Researcher: The target is an Alphaproteobacteria protein annotated as containing an ATP-dependent DNA ligase family profile domain. Its sequence, possibly a single domain, is: MRGRKKPHGTENFILFDVVYQDGTRSSRRRIPSTHVGGLDGDKAVAALIEEQDRKIAEMSGVRRSPVKTFVRSSGQ

The starting binder is a 124-residue nanobody: QVQLVESGGGLVQPGGSLRLSCVASGFTSSFVTYMRMGWFRQAPGKEREGLSLIDMDDSGGTSYSDSVKGRFTISRDNAKNTVYLQMNSLKPEDTAVYYCVALAVRGWSTYNYWGQGTQVTVSS

Modelled complex:
């Protein structure tokens, strides 16, 4: 019997839309539900978004404007 | 199997324009958490340089390096799974091999995928 390598529900996500200070956007960012809704929920979500953006900037040398705000995507 | 295939390279005079295309395939409905695609270049004897990225989500958000901002424009055609780089006001120093790249994050892991490259030569 094979293991549960990728069971449905391995990780639940909440989707967020991000607005950057330069007016650009990122939509439907998948954030693990474990980072949402706690006492520091918004802070934890912001930290993950910024870390993902930082990793891509490091790989590319192409910087992205700082995050201005983010909101939960509609239709969830 | 992810594949990125560039086209549109060639020889152009200074001040001219060229449009590169990158067709992506092999990205299934199980996309990673977040992905940007875009372009790097490498001139002989120089380090690889990132030029521009575009979000592969519905926003299509773009970013540019200072070296090409204002001269190069990245865009995407969702129906064709294609990313473009419009290069205007080309200079001899833009001569390089241009690579399409996809940069992805899933959880805390990062992934990158590269095309074979296409030569752009700007003759003086």
């Amino acid at each position: 019997m094979r293991g549960r390598k990728k069971p449905h529900g391995t990780e639940n996500f909440i989707l967020f839309d991000v607005v950057y200070q330069d007016g650009t956007r990122s939509s439907r960012r998948r954030i693990p539900s474990t980072h949402v809704g706690g006492l520091d929920g918004d802070k934890a979500v912001a930290a993950l978004i910024e870390e993902q953006d930082r990793k891509i900037a490091e790989m590319s040398g192409v910087r992205r404007s700082p995050v201005k705000t983010f909101v939960r995507s509609s239709g969830q | 199997q992810v594949q990125l295939v560039e086209s549109g390279g060639g020889l152009v005079q200074p001040g001219g324009s060229l449009r590169l295309s990158c067709v992506a395939s092999g990205f299934t409905s199980s996309f990673v958490t977040y992905m940007r695609m875009g372009w790097f270049r490498q001139a002989p004897g120089k380090e690889r340089e990132g030029l521009s990225l575009i979000d592969m989500d519905d926003s299509g958000g773009t970013s540019y390096s200072d070296s090409v901002k204002g001269r190069f424009t990245i865009s995407r055609d969702n129906a064709k799974n294609t990313v473009y780089l419009q290069m205007n006001s080309l200079k001899p120093e833009d001569t390089a091999v241009y690579y399409c790249v996809a940069l992805a994050v899933r959880g805390w892991s990062t992934y990158n995928y590269w095309g074979q490259g296409t030569q752009v030569t700007v003759s003086s």

Where does it sit?

Modeller: The site spans target strand residues Y20 and T24 to R30, a helical face from Q52 to S60, and the loop from V62 to R64. Numbering is sequential along each chain, with no antibody scheme. All structures and binding outcomes here are computed predictions, not assay measurements.

Researcher: Which way does affinity move with the binder replacements R36→Q in CDR1 and D58→N in CDR2?

Modeller: Sharply downward, by prediction. In the starting binder, R36 rests against target I56 and R64, while D58 makes a backbone hydrogen bond to target S27. The mutant cannot be placed reliably, so its contacts offer no explanation. The start remains the current lead.

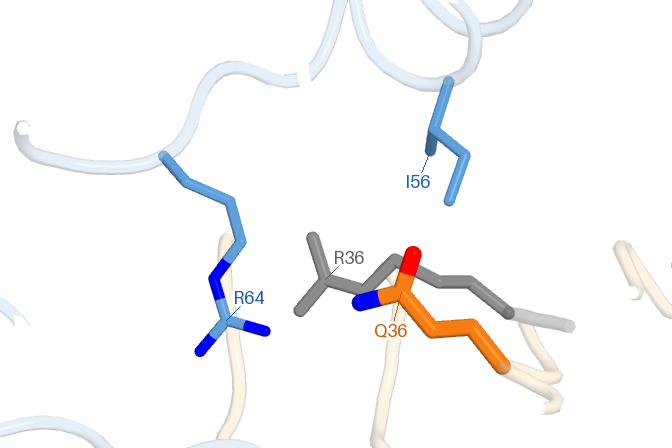
Binder R36→Q near target I56 and R64, with the old side chain gray, the new one orange and target residues blue. The close-ups each come from a single predicted structure, whose polar contacts are dashed; the text counts only contacts that most of the models share.

Researcher: Where does R36→E with S59→H land relative to the current lead?

Modeller: Far below it in predicted binding. Binder S59, in CDR2, lies against target R25 and S26 and forms backbone hydrogen bonds with R25 and S27. Histidine might crowd that strand, but the mutant's pose is uncertain, and the charge reversal at binder position 36 could also matter.

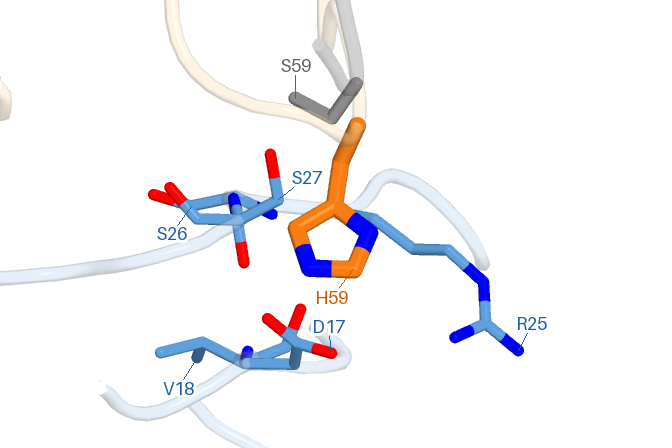
Binder S59→H, overlaid on the earlier pose, with target R25, S26 and S27.

Researcher: Weaker or stronger with R36→I alone?

Modeller: Much weaker, as modelled. Isoleucine keeps the contact with target I56 but loses target R64, and binder Y34 loses its hydrogen bond to that arginine too. In this background, those losses seem to outweigh any relief from separating two positive charges.

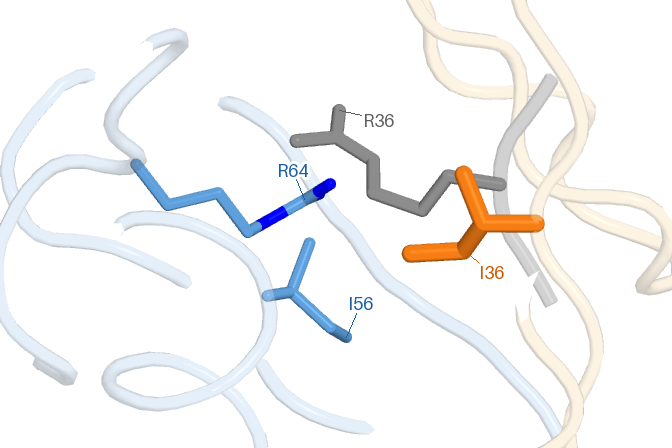
Binder R36→I beside target I56 and R64.

Researcher: How would you classify binding with L53→F and D57→N, both in CDR2?

Modeller: Essentially unchanged in the prediction, so neither is kept. Phenylalanine retains leucine's contact with target V62 and adds S60. Asparagine preserves the hydrogen bond to the backbone of target S27 but gives up the one to S26, which binder D55 picks up. The gains and losses may cancel.

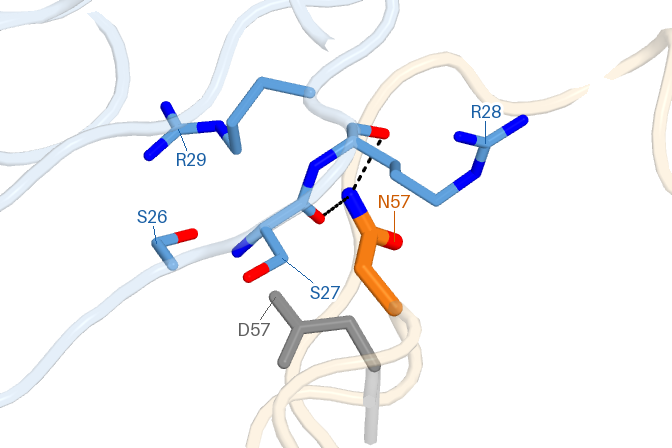
Binder D57→N with target S26 through R29.

Researcher: What happens to binding with D55→Q?

Modeller: It is predicted to fall steeply. This CDR2 aspartate forms a salt bridge with target R64, which neutral, longer glutamine cannot reproduce. No dependable pose emerges, but as a lone replacement it suggests that the charge pair is an anchor.

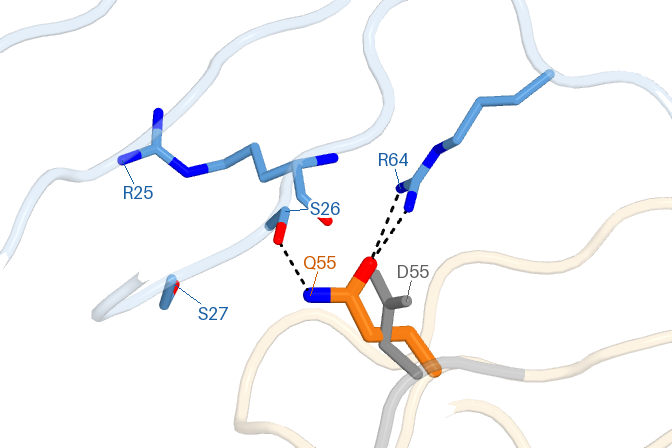
Binder D55→Q with target R25, S26, S27 and R64.

Researcher: Would ordering V32→Y in CDR1 give me a better binder?

Modeller: Yes, a better one by prediction, and it becomes the current lead. Valine has no consistent target contact, whereas tyrosine makes a backbone hydrogen bond to target R30. Binder T33 also reaches target F13, and binder Y34 reaches target Q52, although binder W108 loses most of its hold on the helix. I infer that tyrosine helps by reseating CDR1.

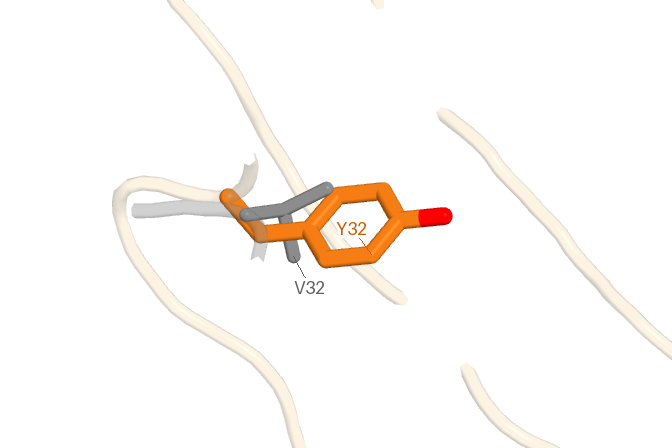
Binder V32→Y, with no target residue near enough to draw.

Researcher: In which direction do S30→T and Y34→N in CDR1 take affinity?

Modeller: A long way down, as computed. Binder Y34 nestles against target R29, Q52 and I56 and hydrogen-bonds to R64. Asparagine contacts only target R29 and R30, while threonine loses serine's backbone hydrogen bond to target R30. Losing the ring that spans strand, helix and loop is a plausible cause, though it is not isolated.

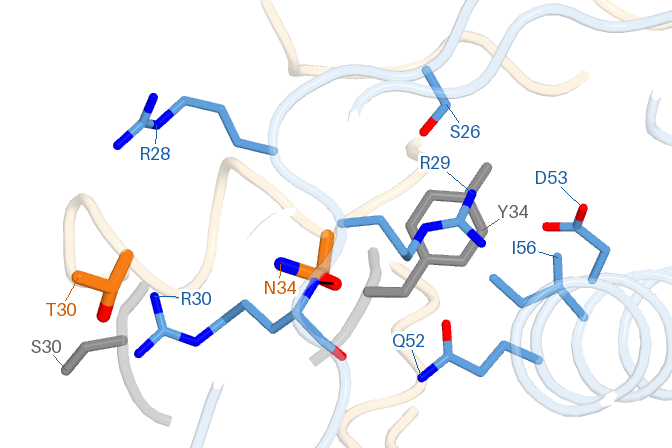
Binder Y34→N and S30→T with target R29, R30, Q52 and I56.

Researcher: Where does a mutant with D55→H, D57→H and A104→W stand against the current lead?

Modeller: Its predicted binding is far below. It removes the CDR2 aspartates that pair with target R64 and hydrogen-bond to target S27. It also puts a bulky ring in CDR3, where alanine only grazes target I56 and M59. The pose is unresolved, but the outcome agrees with D55→Q.

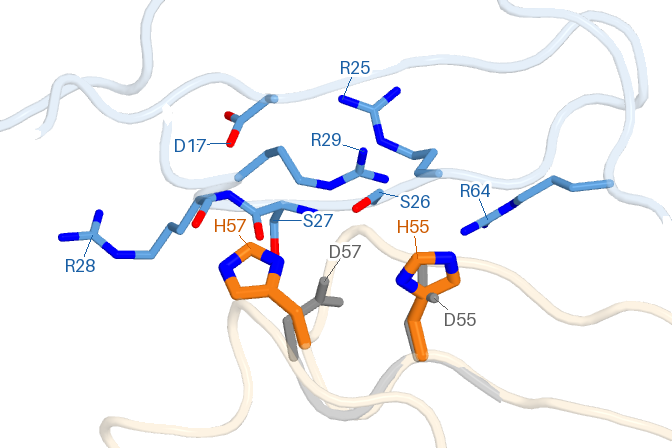
Binder D57→H and D55→H, overlaid on the earlier pose, with target S26, S27 and R64.

Researcher: Is the binder weaker or stronger with W108→T and N112→K in CDR3?

Modeller: Stronger, by prediction, and both are carried forward. Binder position 108 only brushes target K55 with either side chain. At binder position 112, a marginal contact with target M59 becomes close packing plus a hydrogen bond to its backbone. Lysine's long hydrocarbon stem and terminal amine suit that double role, though either replacement could contribute.

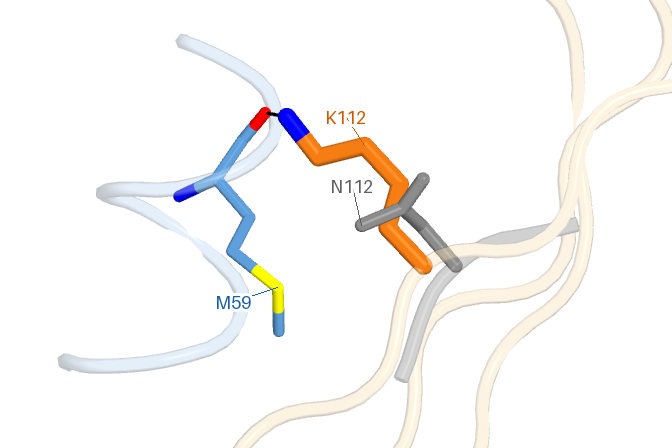
Binder N112→K beside target M59.

Researcher: Is binding increased, decreased or unchanged with T33→D, R36→A and D58→S?

Modeller: About unchanged, as modelled, so the current lead stays. Binder D33 trades threonine's contact with target F13 for a hydrogen bond between its backbone and that of target R30. Binder S58 hydrogen-bonds to target S27, which the aspartate only skims. Alanine loses arginine's contacts with target I56 and R64, so binder R36 is dispensable here, perhaps because the other replacements compensate.

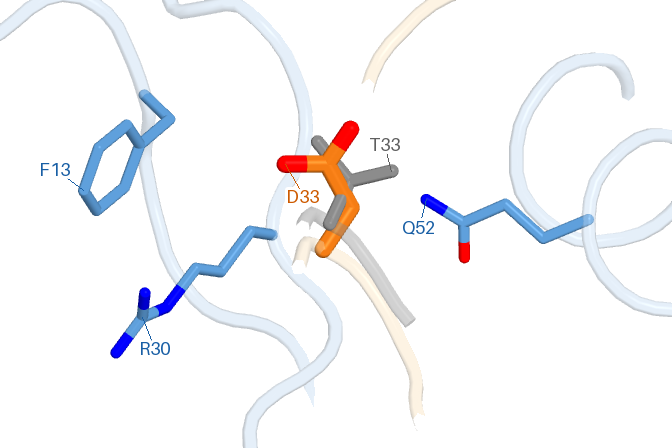
Binder T33→D with target F13, R30 and Q52.

Researcher: What becomes of binding with L53→V, V105→T and T108→D?

Modeller: It is expected to drop heavily. Binder V53 still meets target V62. In CDR3, T105 keeps target I56 but loses Q52 and K55, while D108 gains a backbone hydrogen bond to target K55. Binder Y32 also loses its bond to target R30. Thinner hydrophobic cover on the helix may matter, but the three effects cannot be separated.

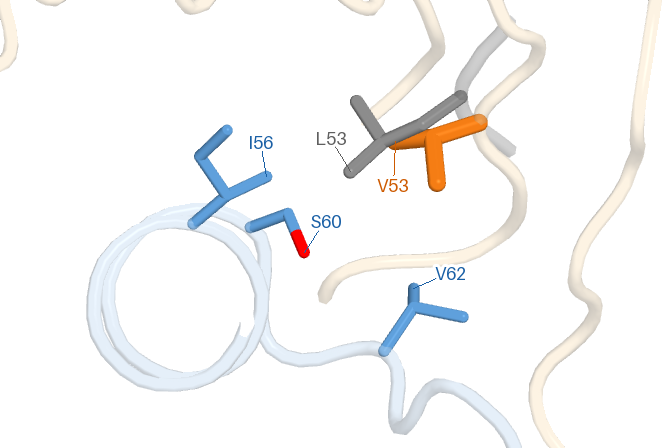
Binder L53→V with target I56, S60 and V62.

Researcher: Would T33→A be a better binder to order than the current lead?

Modeller: No, it is predicted to be equivalent and is not kept. Alanine gives up threonine's packing against target F13 and R30 but bonds to R30 backbone to backbone. Binder Y34 and G107 add hydrogen bonds to target R29 and K55, respectively. The threonine side chain appears optional.

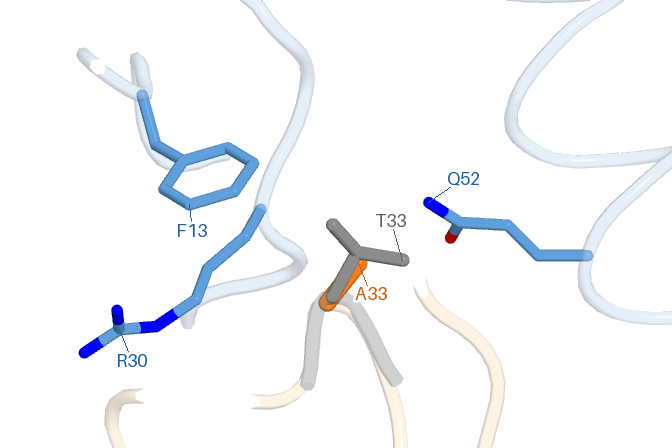
Binder T33→A with target F13, R30 and Q52.

Researcher: Which way does affinity go with S30→Y, R36→Q and D57→Y?

Modeller: Downward, in the prediction. Binder Y30 lacks serine's backbone hydrogen bond to target R30, and binder Q36 scarcely reaches target I56 and R64. Binder Y57 keeps none of aspartate's hydrogen bonds to target S26 and S27. All three positions loosen, so none can be singled out.

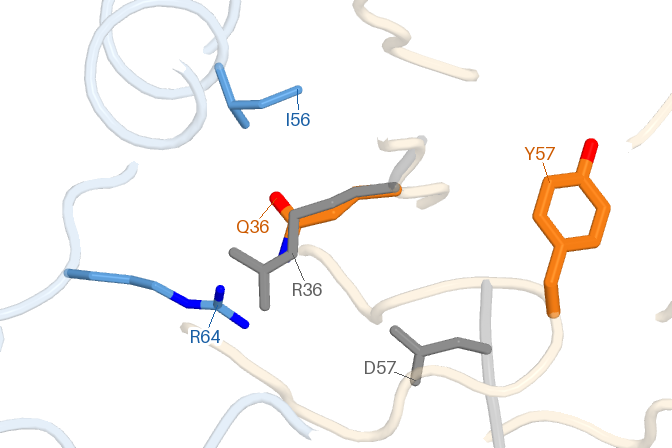
Binder D57→Y and R36→Q with target I56 and R64, the old binder overlaid on the new pose.

Researcher: Where does Y34→N with K112→F land?

Modeller: Far below the current lead in computed binding. Asparagine again contacts only the target strand, giving up tyrosine's reach to target Q52, I56 and R64. Phenylalanine stays against target M59 but cannot supply lysine's hydrogen bond. Both mutants containing Y34→N fare badly, which points toward the tyrosine without isolating it.

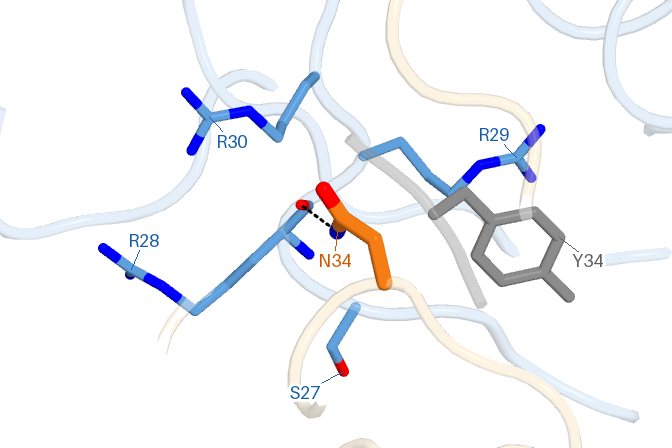
Binder Y34→N with target S27 through R30, the old binder overlaid on the new pose.

Researcher: Weaker or stronger with T33→D, M35→A and S59→D?

Modeller: Stronger, as predicted, making this the current lead. Binder D33 loses target F13 but gains a backbone hydrogen bond and a salt bridge with target R30. Binder D59 still rests on target R25 and hydrogen-bonds to S27, without serine's backbone bonds. Binder position 35 has no lasting target contact before or after. Acids plausibly suit this arginine-rich strand, although the earlier mutant with T33→D shows no net gain.

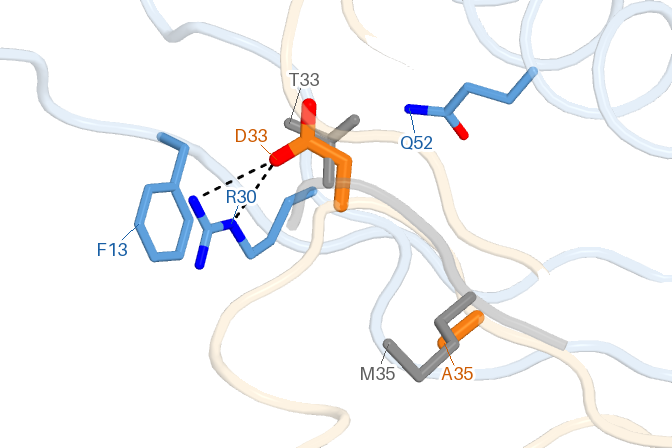
Binder T33→D and M35→A with target F13, R30 and Q52.

Researcher: How do you classify the effect of S30→Y, R36→D and D57→Y?

Modeller: Predicted binding is roughly unchanged, so none is adopted. Binder Y30 keeps the backbone bond to target R30, while binder D36 largely withdraws from target I56 and R64. Binder Y57 lies against target S27 and R28 without aspartate's hydrogen bond. The same two tyrosines appear in an earlier mutant predicted to be weaker, so the background or the residue at binder position 36 seems to matter.

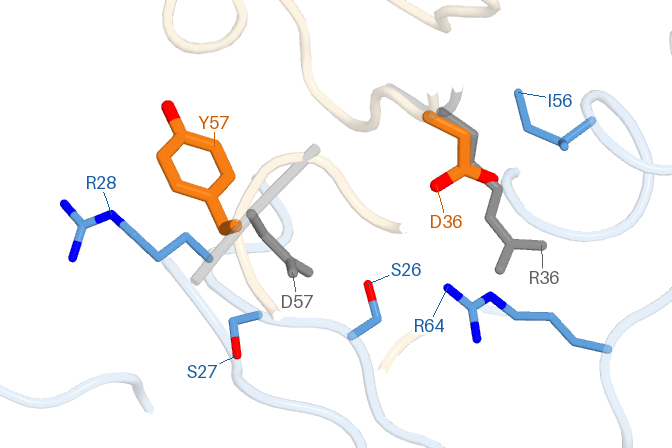
Binder D57→Y and R36→D with target S26, S27, R28, I56 and R64.

Researcher: Which design is best overall?

Modeller: The one carrying V32→Y, T33→D, M35→A, S59→D, W108→T and N112→K. It is predicted to bind far better than the start, with a confidently modelled interface: QVQLVESGGGLVQPGGSLRLSCVASGFTSSFYDYARMGWFRQAPGKEREGLSLIDMDDDGGTSYSDSVKGRFTISRDNAKNTVYLQMNSLKPEDTAVYYCVALAVRGTSTYKYWGQGTQVTVSS

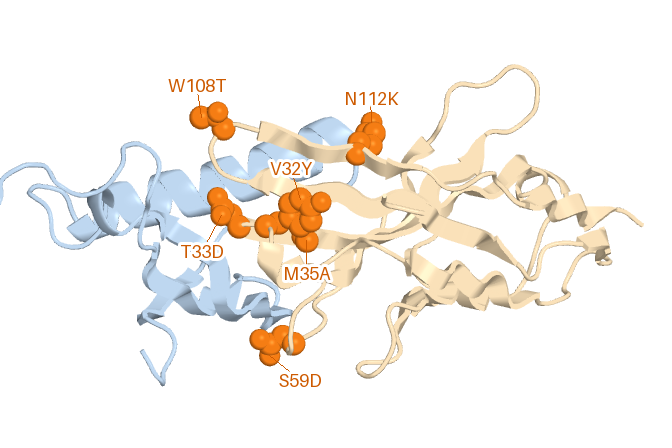
The whole final complex, with the target pale blue, the binder pale orange and side chains that differ from the start as orange spheres.

Researcher: What does this target want from a binder?

Modeller: The predictions favor acids facing its arginines: binder D55 at target R64 most clearly, then binder D33 at target R30 and binder D59 near target R25, whose support comes as a group with A35. They favor tyrosine at binder position 32, apparently to seat the CDR1 backbone along the strand, and at 34, to span strand, helix and loop. On the helix, they favor nonpolar binder L103 and V105 over target I56, with binder K112 at target M59.

They argue against neutralizing binder D55 and, less directly, against shrinking Y34 or making V105 polar. Charge alone is an incomplete guide: binder R36 sits beside target R64, yet no mutant replacing it improves predicted binding, and several are far worse. Keeping that arginine is the safer choice.